The surface in question was a mostly helical patch on a phage tail assembly protein from Lachnospiraceae. Alanines and isoleucines lay among charged side chains, next to a loop bearing methionines and an aspartate. The binder covering it was a nanobody.

Target sequence: MANMNFDFNKIQRSFFKTTLKDGRELVVKMPMKKTFEKITAAQEMDLEEMSVADAMDTLGAICAEVLSNNLNKEKITMKYMTDNYDTEEMGEFIKGFMNFVKGVKADPN

Starting nanobody: EVQLVESGGGLVQPGRSLTLSCAASGFTVSHRFMGWYRQAPGKQRELVAAILSRFIYYADSVKGRFTISRDNAKNSIYLQMNSLRPEDTALYYCAIIRFKFGGPPSASDVKYWGQGTQVTVSS

Predicted structure:
Amino acid sequence: MANMNFDFNKIQRSFFKTTLKDGRELVVKMPMKKTFEKITAAQEMDLEEMSVADAMDTLGAICAEVLSNNLNKEKITMKYMTDNYDTEEMGEFIKGFMNFVKGVKADPN
Amino acid sequence: EVQLVESGGGLVQPGRSLTLSCAASGFTVSHRFMGWYRQAPGKQRELVAAILSRFIYYADSVKGRFTISRDNAKNSIYLQMNSLRPEDTALYYCAIIRFKFGGPPSASDVKYWGQGTQVTVSS
């Protein structure tokens, strides 16, 4: 007698490939709802009103969280991000990732 | 220059209400991660409530009784405290919080503190 099983662990997933400056290649997963909401809230922050150090810390925290959510089981620390990337690079990464997330939901076909 | 000026503290009886205000200058409150912390006698500072855009957090001990809000026109945040209890007695601080993921922000995550306003709940 045949059984049909649905396995949440075997669903085909949307992912975002990223190559870090140190050569590591990460397959970044879609964020969970709460993480997405917190990133969206953080994007409303006015980085120009902050010191450069505060802006770097903010962007570094976002990048580290996004990049650490990967299939490679790699942890990306805020320190690694702020030591190796500037605000423009991190800002462009966050913009690209969030566009990917929104584009997956809004397939124009 | 960043400045945070708290007001609205005082002595109140249990079950009553108070509203704390924090007027900010040198930055725009709508665009920063901000919150209220408190320090009871002999205790460490603890987060009470935090706000960033539409993201709001409350400590379990105050959920349903306290409400954090923001008034962008007055560049201020507020803490409405209802059904006050003696254990709410503390020095309350307005704060600018460094953004982070993972759990509620601790006192070590605060970038700027206000001077504090005393709330005493006593018969």

All structures and binding outcomes here were predicted by computer, and none was measured experimentally. Residues are numbered sequentially along each chain, without an antibody numbering scheme.

At the start, the nanobody's first binding loop, CDR1, lay along target residues Met45 to Met50. CDR2 covered the helix around target Ala41, and CDR3 reached from target Lys38 across to Ile62. Each step mutated the best design so far, called the parent.

Step 1 paired His31Glu with Phe101Ile, and the binder ended up with worse predicted binding. Its His31 had rested against target Met45 and Asp46, and its Phe101 against target Lys38, Ile39, Ala61, Ile62 and Glu65. The variant could not be placed reliably. Glutamate may have repelled Asp46, while isoleucine may have covered less surface than the ring.

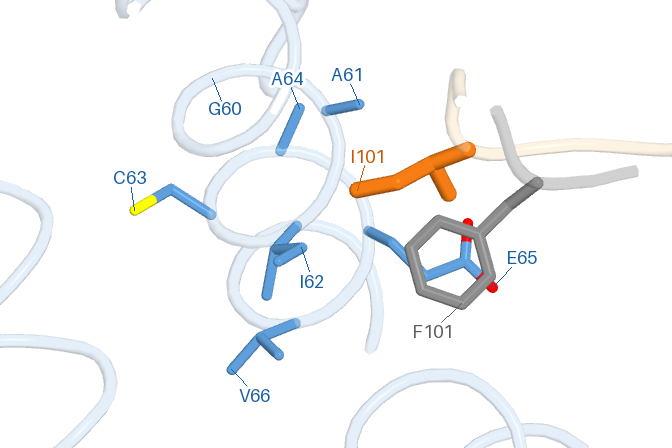
Phe101Ile overlaid on the parent's pose near target Ala61, Ile62 and Glu65, with the old side chain gray, the new one orange and the target blue. Throughout, dashed lines are the polar contacts of just the one model drawn; the discussion ignores those that don't recur across predictions.

In step 2, predicted binding strength for the Phe27Asp, His31Phe, Phe33Trp and Gly103Gln variant seemed lower than the parent's. Apart from His31, the replaced residues had only grazed the target. With no dependable pose, the cause stayed unclear.

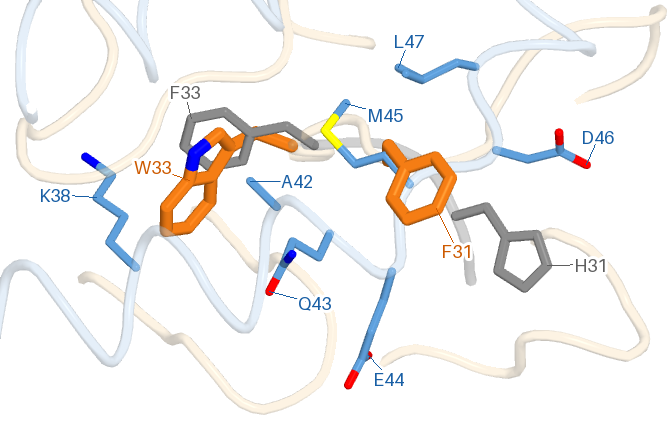
His31Phe and Phe33Trp overlaid on the parent's pose, near target Lys38, Met45 and Asp46.

The step 3 variant, with Arg32Asn, Leu52Gly, Phe55Thr and Lys100Phe, was predicted to bind less tightly than the parent. Binder Arg32 had leaned on target Met50, Leu52 on target Ala41, Ala42 and Met45, and Phe55 on target Lys38. The new contacts were uncertain, but shrinking these side chains plausibly removed useful packing.

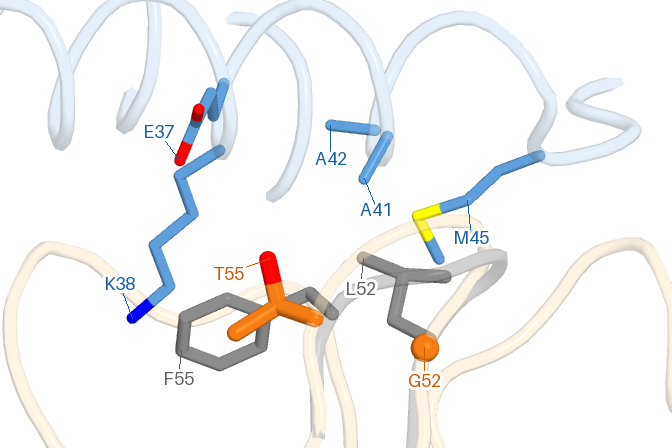
Phe55Thr and Leu52Gly overlaid on the parent's pose, near target Lys38, Ala41 and Met45.

As for Thr28Val and Phe99Pro in step 4, modelled binding came out worse, with no settled pose. Binder Thr28 had hydrogen-bonded to target Glu49, and Phe99 had touched target Lys38, Ala42 and Ile62. Valine lacks threonine's hydroxyl and proline constrains the backbone, so either could have hurt.

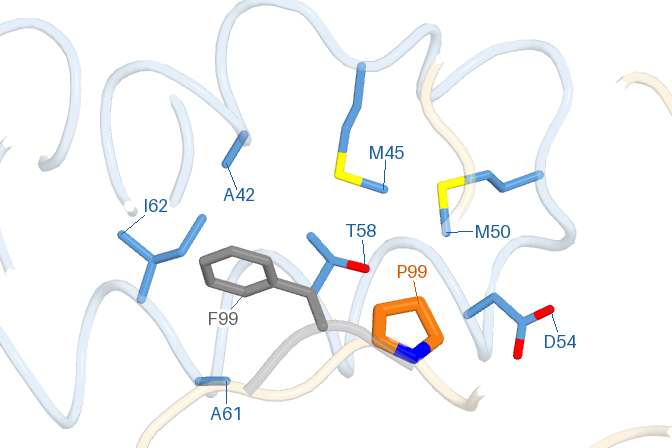
Phe99Pro beside target Ala42, Thr58 and Ile62.

With Leu52Gly and Lys111His in step 5, computed affinity fell below the parent's. No trustworthy pose emerged, but glycine had no side chain to cover target Ala41, Ala42 and Met45. A mostly neutral histidine was also unlikely to keep the lysine's salt bridge to target Asp54.

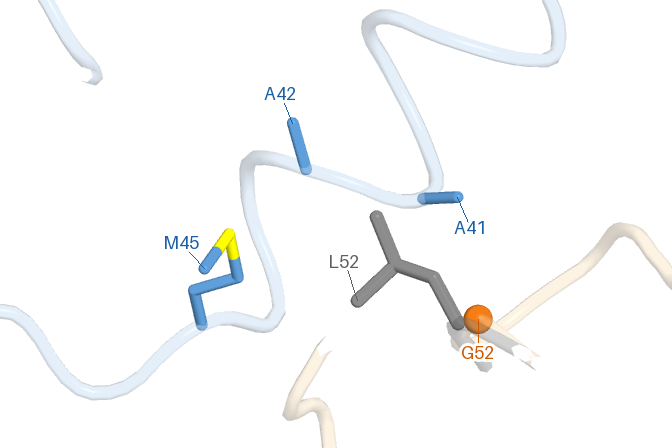
Leu52Gly overlaid on the parent's pose, facing target Ala41, Ala42 and Met45.

Step 6's Phe27Ile and Arg32Leu variant was expected to hold the target less tightly, and its placement was unresolved. Binder Phe27 had only brushed target Glu49, while Arg32 had lain against target Met50. Leucine may have lacked arginine's reach, or losing the phenylalanine may have reshaped CDR1.

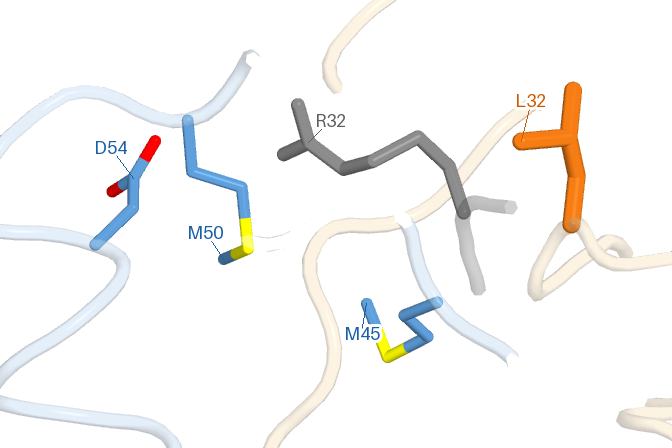
Arg32Leu near target Met45, Met50 and Asp54.

Step 7 combined His31Ser, Ser53Gly, Arg98Asn and Phe99Tyr, and predicted binding ended up worse. Binder Ser53 had hydrogen-bonded to target Glu44, whereas Arg98 had no stable partner. Losing that serine's hydroxyl was one possible cost, though there was no reliable pose to check.

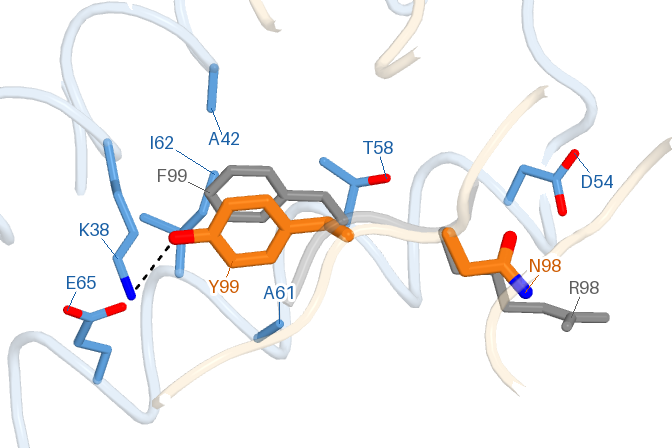
Phe99Tyr and Arg98Asn near target Lys38, Asp54 and Ile62.

In step 8, modelled binding strength for His31Arg with Phe33Tyr seemed higher, and this variant became the parent. Binder Arg31 kept histidine's packing against target Met45 and Asp46 and its backbone hydrogen bond with Asp46. It also reached target Glu44, lying against it and bonding to its backbone. Binder Tyr33 skimmed target Met45, as phenylalanine had, and now Lys38 too. Either mutation could have supplied the gain.

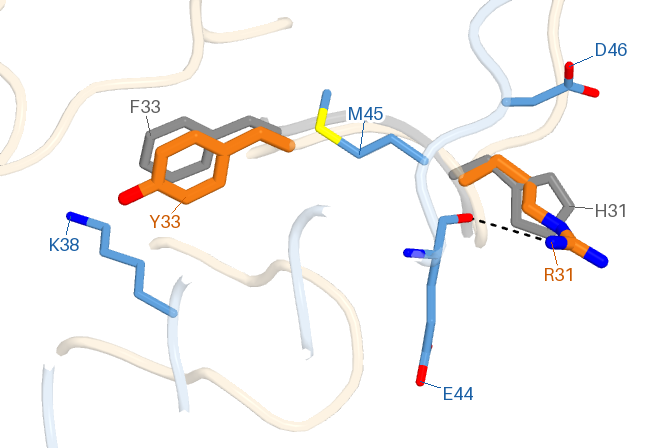
His31Arg and Phe33Tyr with target Lys38, Glu44, Met45 and Asp46.

The Phe99Leu and Lys100Val variant of step 9 was predicted to bind far more tightly and was carried forward. The parent's Phe99 had contacted target Lys38, Ala42, Met45 and Thr58. Leucine settled against Ala42, Ala61 and Ile62, a nonpolar set that it may have fitted better. Binder Val100 kept the backbone hydrogen bond to target Lys38 while removing a positive charge near it, perhaps easing repulsion. Binder Tyr33 now pressed against that lysine as well.

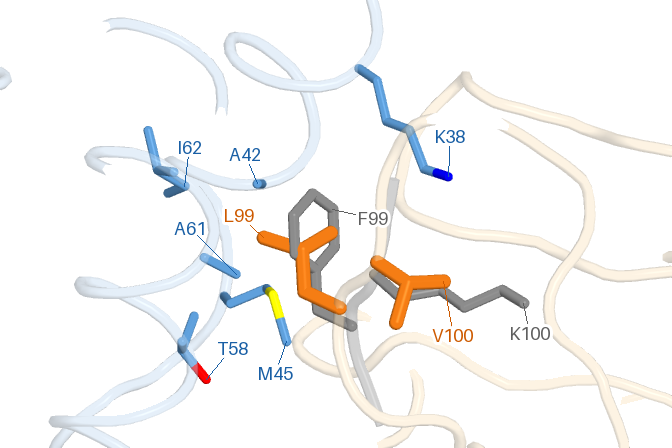
Phe99Leu and Lys100Val among target Lys38, Ala42, Ala61 and Ile62.

As for step 10's Arg31Tyr, Arg32Ile, Phe55Gln and Val100Gln, the binder fared far worse in the prediction and had no convincing pose. The arginines had lined the target from Glu44 to Met50, and the other residues had engaged target Lys38, so both regions may have been disturbed.

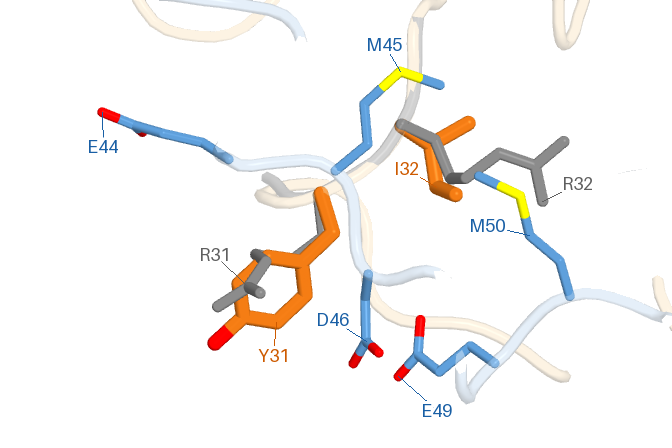
Arg31Tyr and Arg32Ile overlaid on the parent's pose, near target Glu44, Asp46 and Met50.

For Thr28Ala and Leu99Ile in step 11, computed affinity looked far lower than the parent's. Binder Ala28 lost the hydrogen bonds to target Glu49, and Ile99 only grazed target Lys38, Ala42, Thr58 and Ala61. Isoleucine branches closer to the backbone than leucine, which may have spoiled the fit. Binder Arg31 also lost its backbone bond to target Asp46.

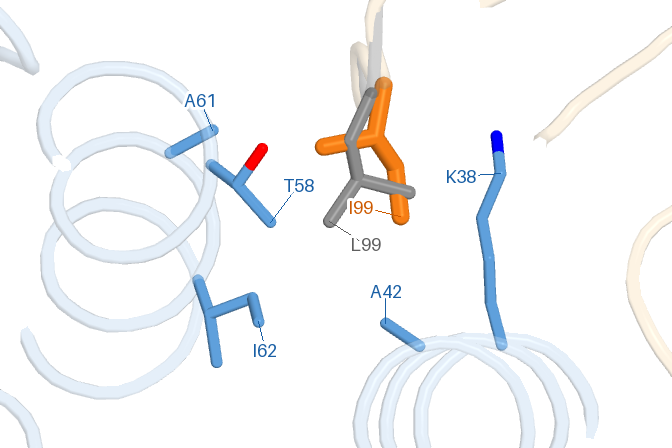
Leu99Ile with target Ala42, Ala61 and Ile62.

Step 12's variant, with Arg31His, Arg54Ser, Tyr57Glu and Lys111Ile, was predicted to bind more tightly and became the parent. Binder Tyr57 had made no lasting contact, but glutamate there formed a salt bridge with target Lys38, which also gained a hydrogen bond from binder Tyr33. Binder Phe55 added packing against target Glu37. These gains may have outweighed the loss of Arg31's hold on target Glu44 and Lys111's salt bridge to target Asp54. Binder position 54 had no steady contact before or after.

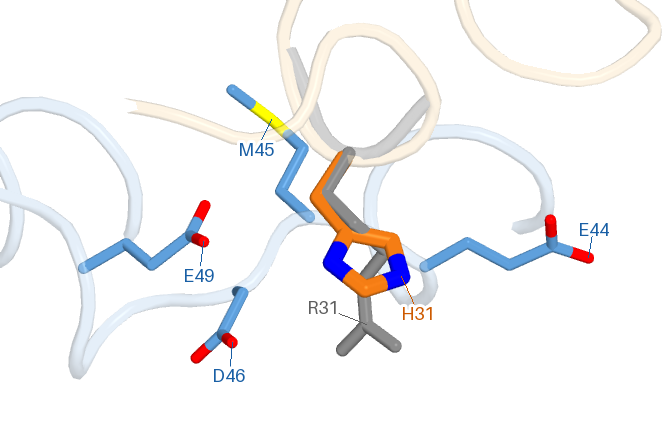
Arg31His beside target Glu44, Met45 and Asp46.

Step 13 brought Thr28Lys, Ser53Asn, Phe55Tyr and Glu57Trp, and modelled binding ended up far worse. The binder's Lys28 lost the hydrogen bonds to target Glu49, its Tyr55 left target Lys34 and Glu37, and its Trp57 gave up the salt bridge to target Lys38. New contacts, including a hydrogen bond from binder Asn53 to the backbone of target Ala41, apparently did not compensate.

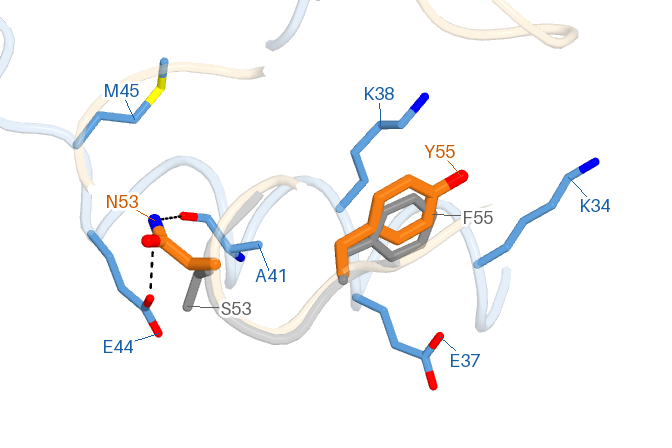
Phe55Tyr and Ser53Asn near target Glu37, Lys38, Ala41 and Glu44.

In step 14, predicted binding strength for His31Ser with Leu99Tyr seemed far lower. Serine traded the backbone bond with target Asp46 for a hydrogen bond to target Glu49. Tyrosine kept leucine's partners and bonded to target Glu65, but binder Tyr33 and Glu57 lost their grip on target Lys38. The larger ring, now against that lysine, may have disturbed it.

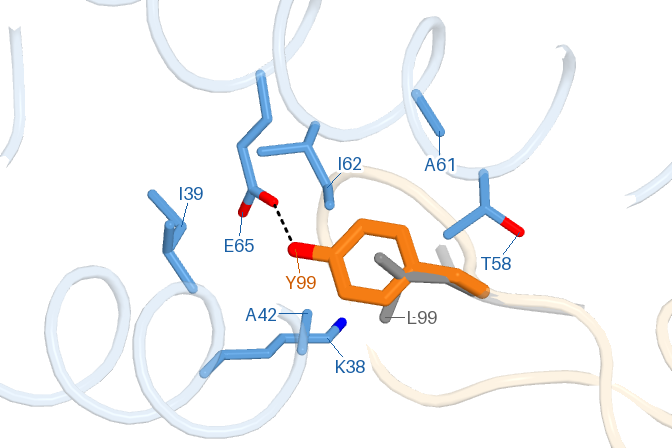
Leu99Tyr among target Lys38, Ala42, Ile62 and Glu65.

The step 15 variant, with His31Ser, Leu99Tyr, Val100Pro and Phe101Ala, was expected to bind far less tightly than the parent and could not be positioned with confidence. Proline may have upset the backbone bond to target Lys38, and alanine could hardly replace a ring that had spanned target Ile39 and Ile62.

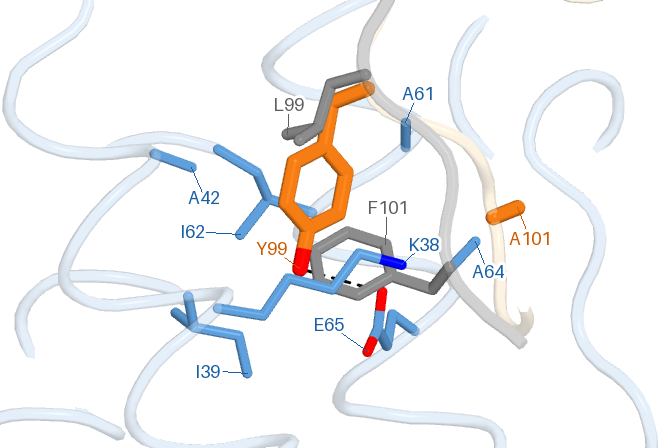
Leu99Tyr and Phe101Ala near target Lys38, Ile39 and Ile62.

As for His31Ser, Ser53Gly, Leu99Phe and Ile111Ala in step 16, computed binding came out far worse. Binder Ser31 and Gly53 made only glancing contact around target Glu44 to Asp46, and Ala111 lost a faint touch on target Asp54. Like tyrosine earlier, binder Phe99 pressed on target Lys38 while the salt bridge from binder Glu57 vanished, again suggesting crowding.

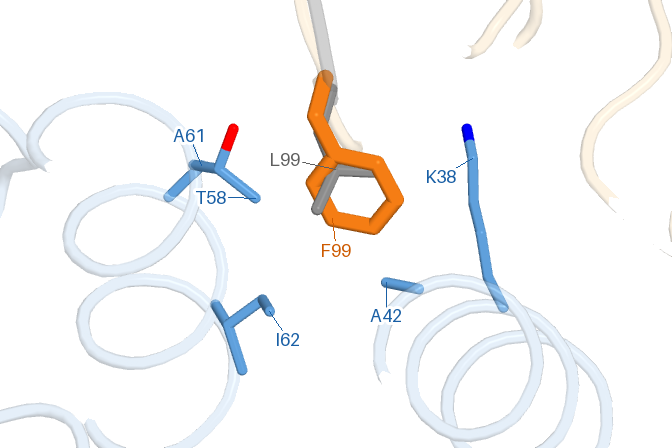
Leu99Phe with target Lys38, Ala42, Thr58 and Ile62.

With Phe27Thr and Thr28Ala in step 17, predicted affinity looked far lower. Neither new residue held a stable contact, so the hydrogen bonds to target Glu49 were gone. The binder's His31 lost its backbone bond to target Asp46 and its Arg32 left target Met50, suggesting that CDR1 had shifted as a whole.

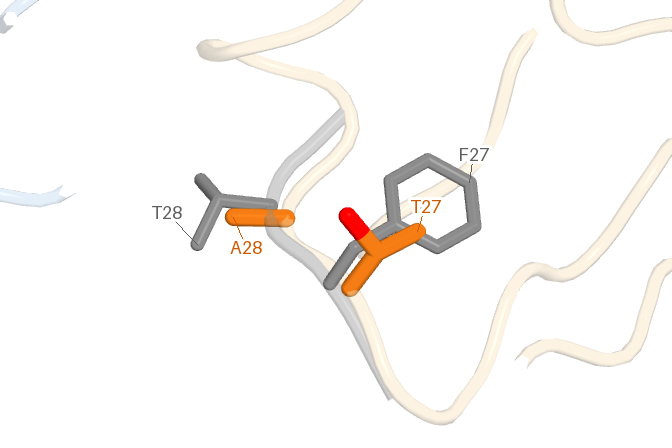
Thr28Ala and Phe27Thr, with the parent laid onto the variant's pose and no target residue near enough to draw.

Step 18's variant, with His31Ser, Leu52Trp, Ser53Gly and Leu99Phe, was modelled as binding far less tightly. Both leucines had rested on target Ala42, so larger rings may have overfilled that space, although no firm pose was available to show it.

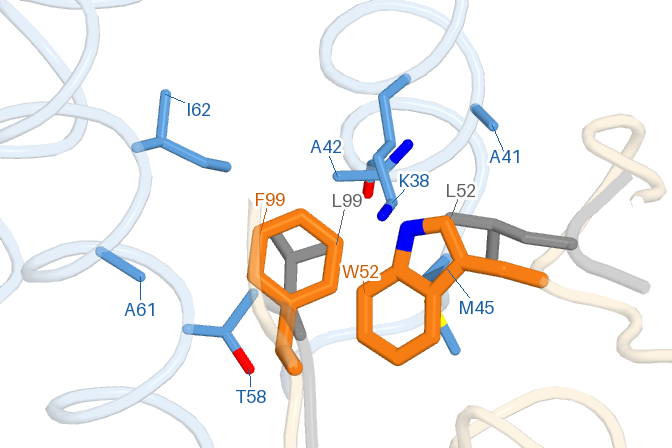
Leu52Trp and Leu99Phe around target Ala41, Ala42, Met45 and Ile62.

The best design overall came from step 12 and was predicted to bind far better than the start. It carried Phe33Tyr, Arg54Ser, Tyr57Glu, Phe99Leu, Lys100Val and Lys111Ile, with histidine restored at position 31.

Final nanobody: EVQLVESGGGLVQPGRSLTLSCAASGFTVSHRYMGWYRQAPGKQRELVAAILSSFIEYADSVKGRFTISRDNAKNSIYLQMNSLRPEDTALYYCAIIRLVFGGPPSASDVIYWGQGTQVTVSS

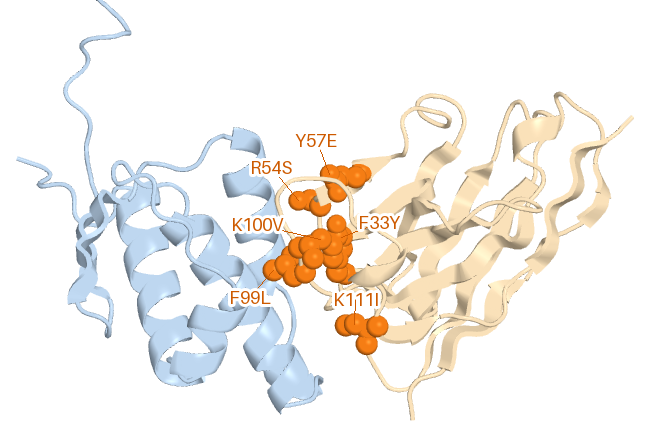
The whole final complex, with the target pale blue, the binder pale orange and side chains that differ from the start as orange spheres.

Against this target, the predictions favored a binder that surrounded target Lys38. The best design offered that lysine a negative charge from Glu57, hydrogen bonds from Tyr33 and the backbone of an uncharged Val100, and aromatic packing from Phe55 and Phe101. On the nonpolar surface around target Ala42 and Ile62, the predictions favored leucines at binder positions 52 and 99 alongside the Phe101 ring. In CDR1 they favored Thr28 bonding to target Glu49, histidine or arginine at 31 pairing backbones with target Asp46, and Arg32 against target Met50. Binder Ser53 beside target Glu44 and a salt bridge from binder Arg98 to target Asp57 completed the interface.

The predictions went against variants that replaced binder Thr28, put glycine or tryptophan at 52, shrank Phe101, or exchanged Leu99 for isoleucine or an aromatic residue. Because every step changed several residues together, these preferences remain inferences from combinations of mutations.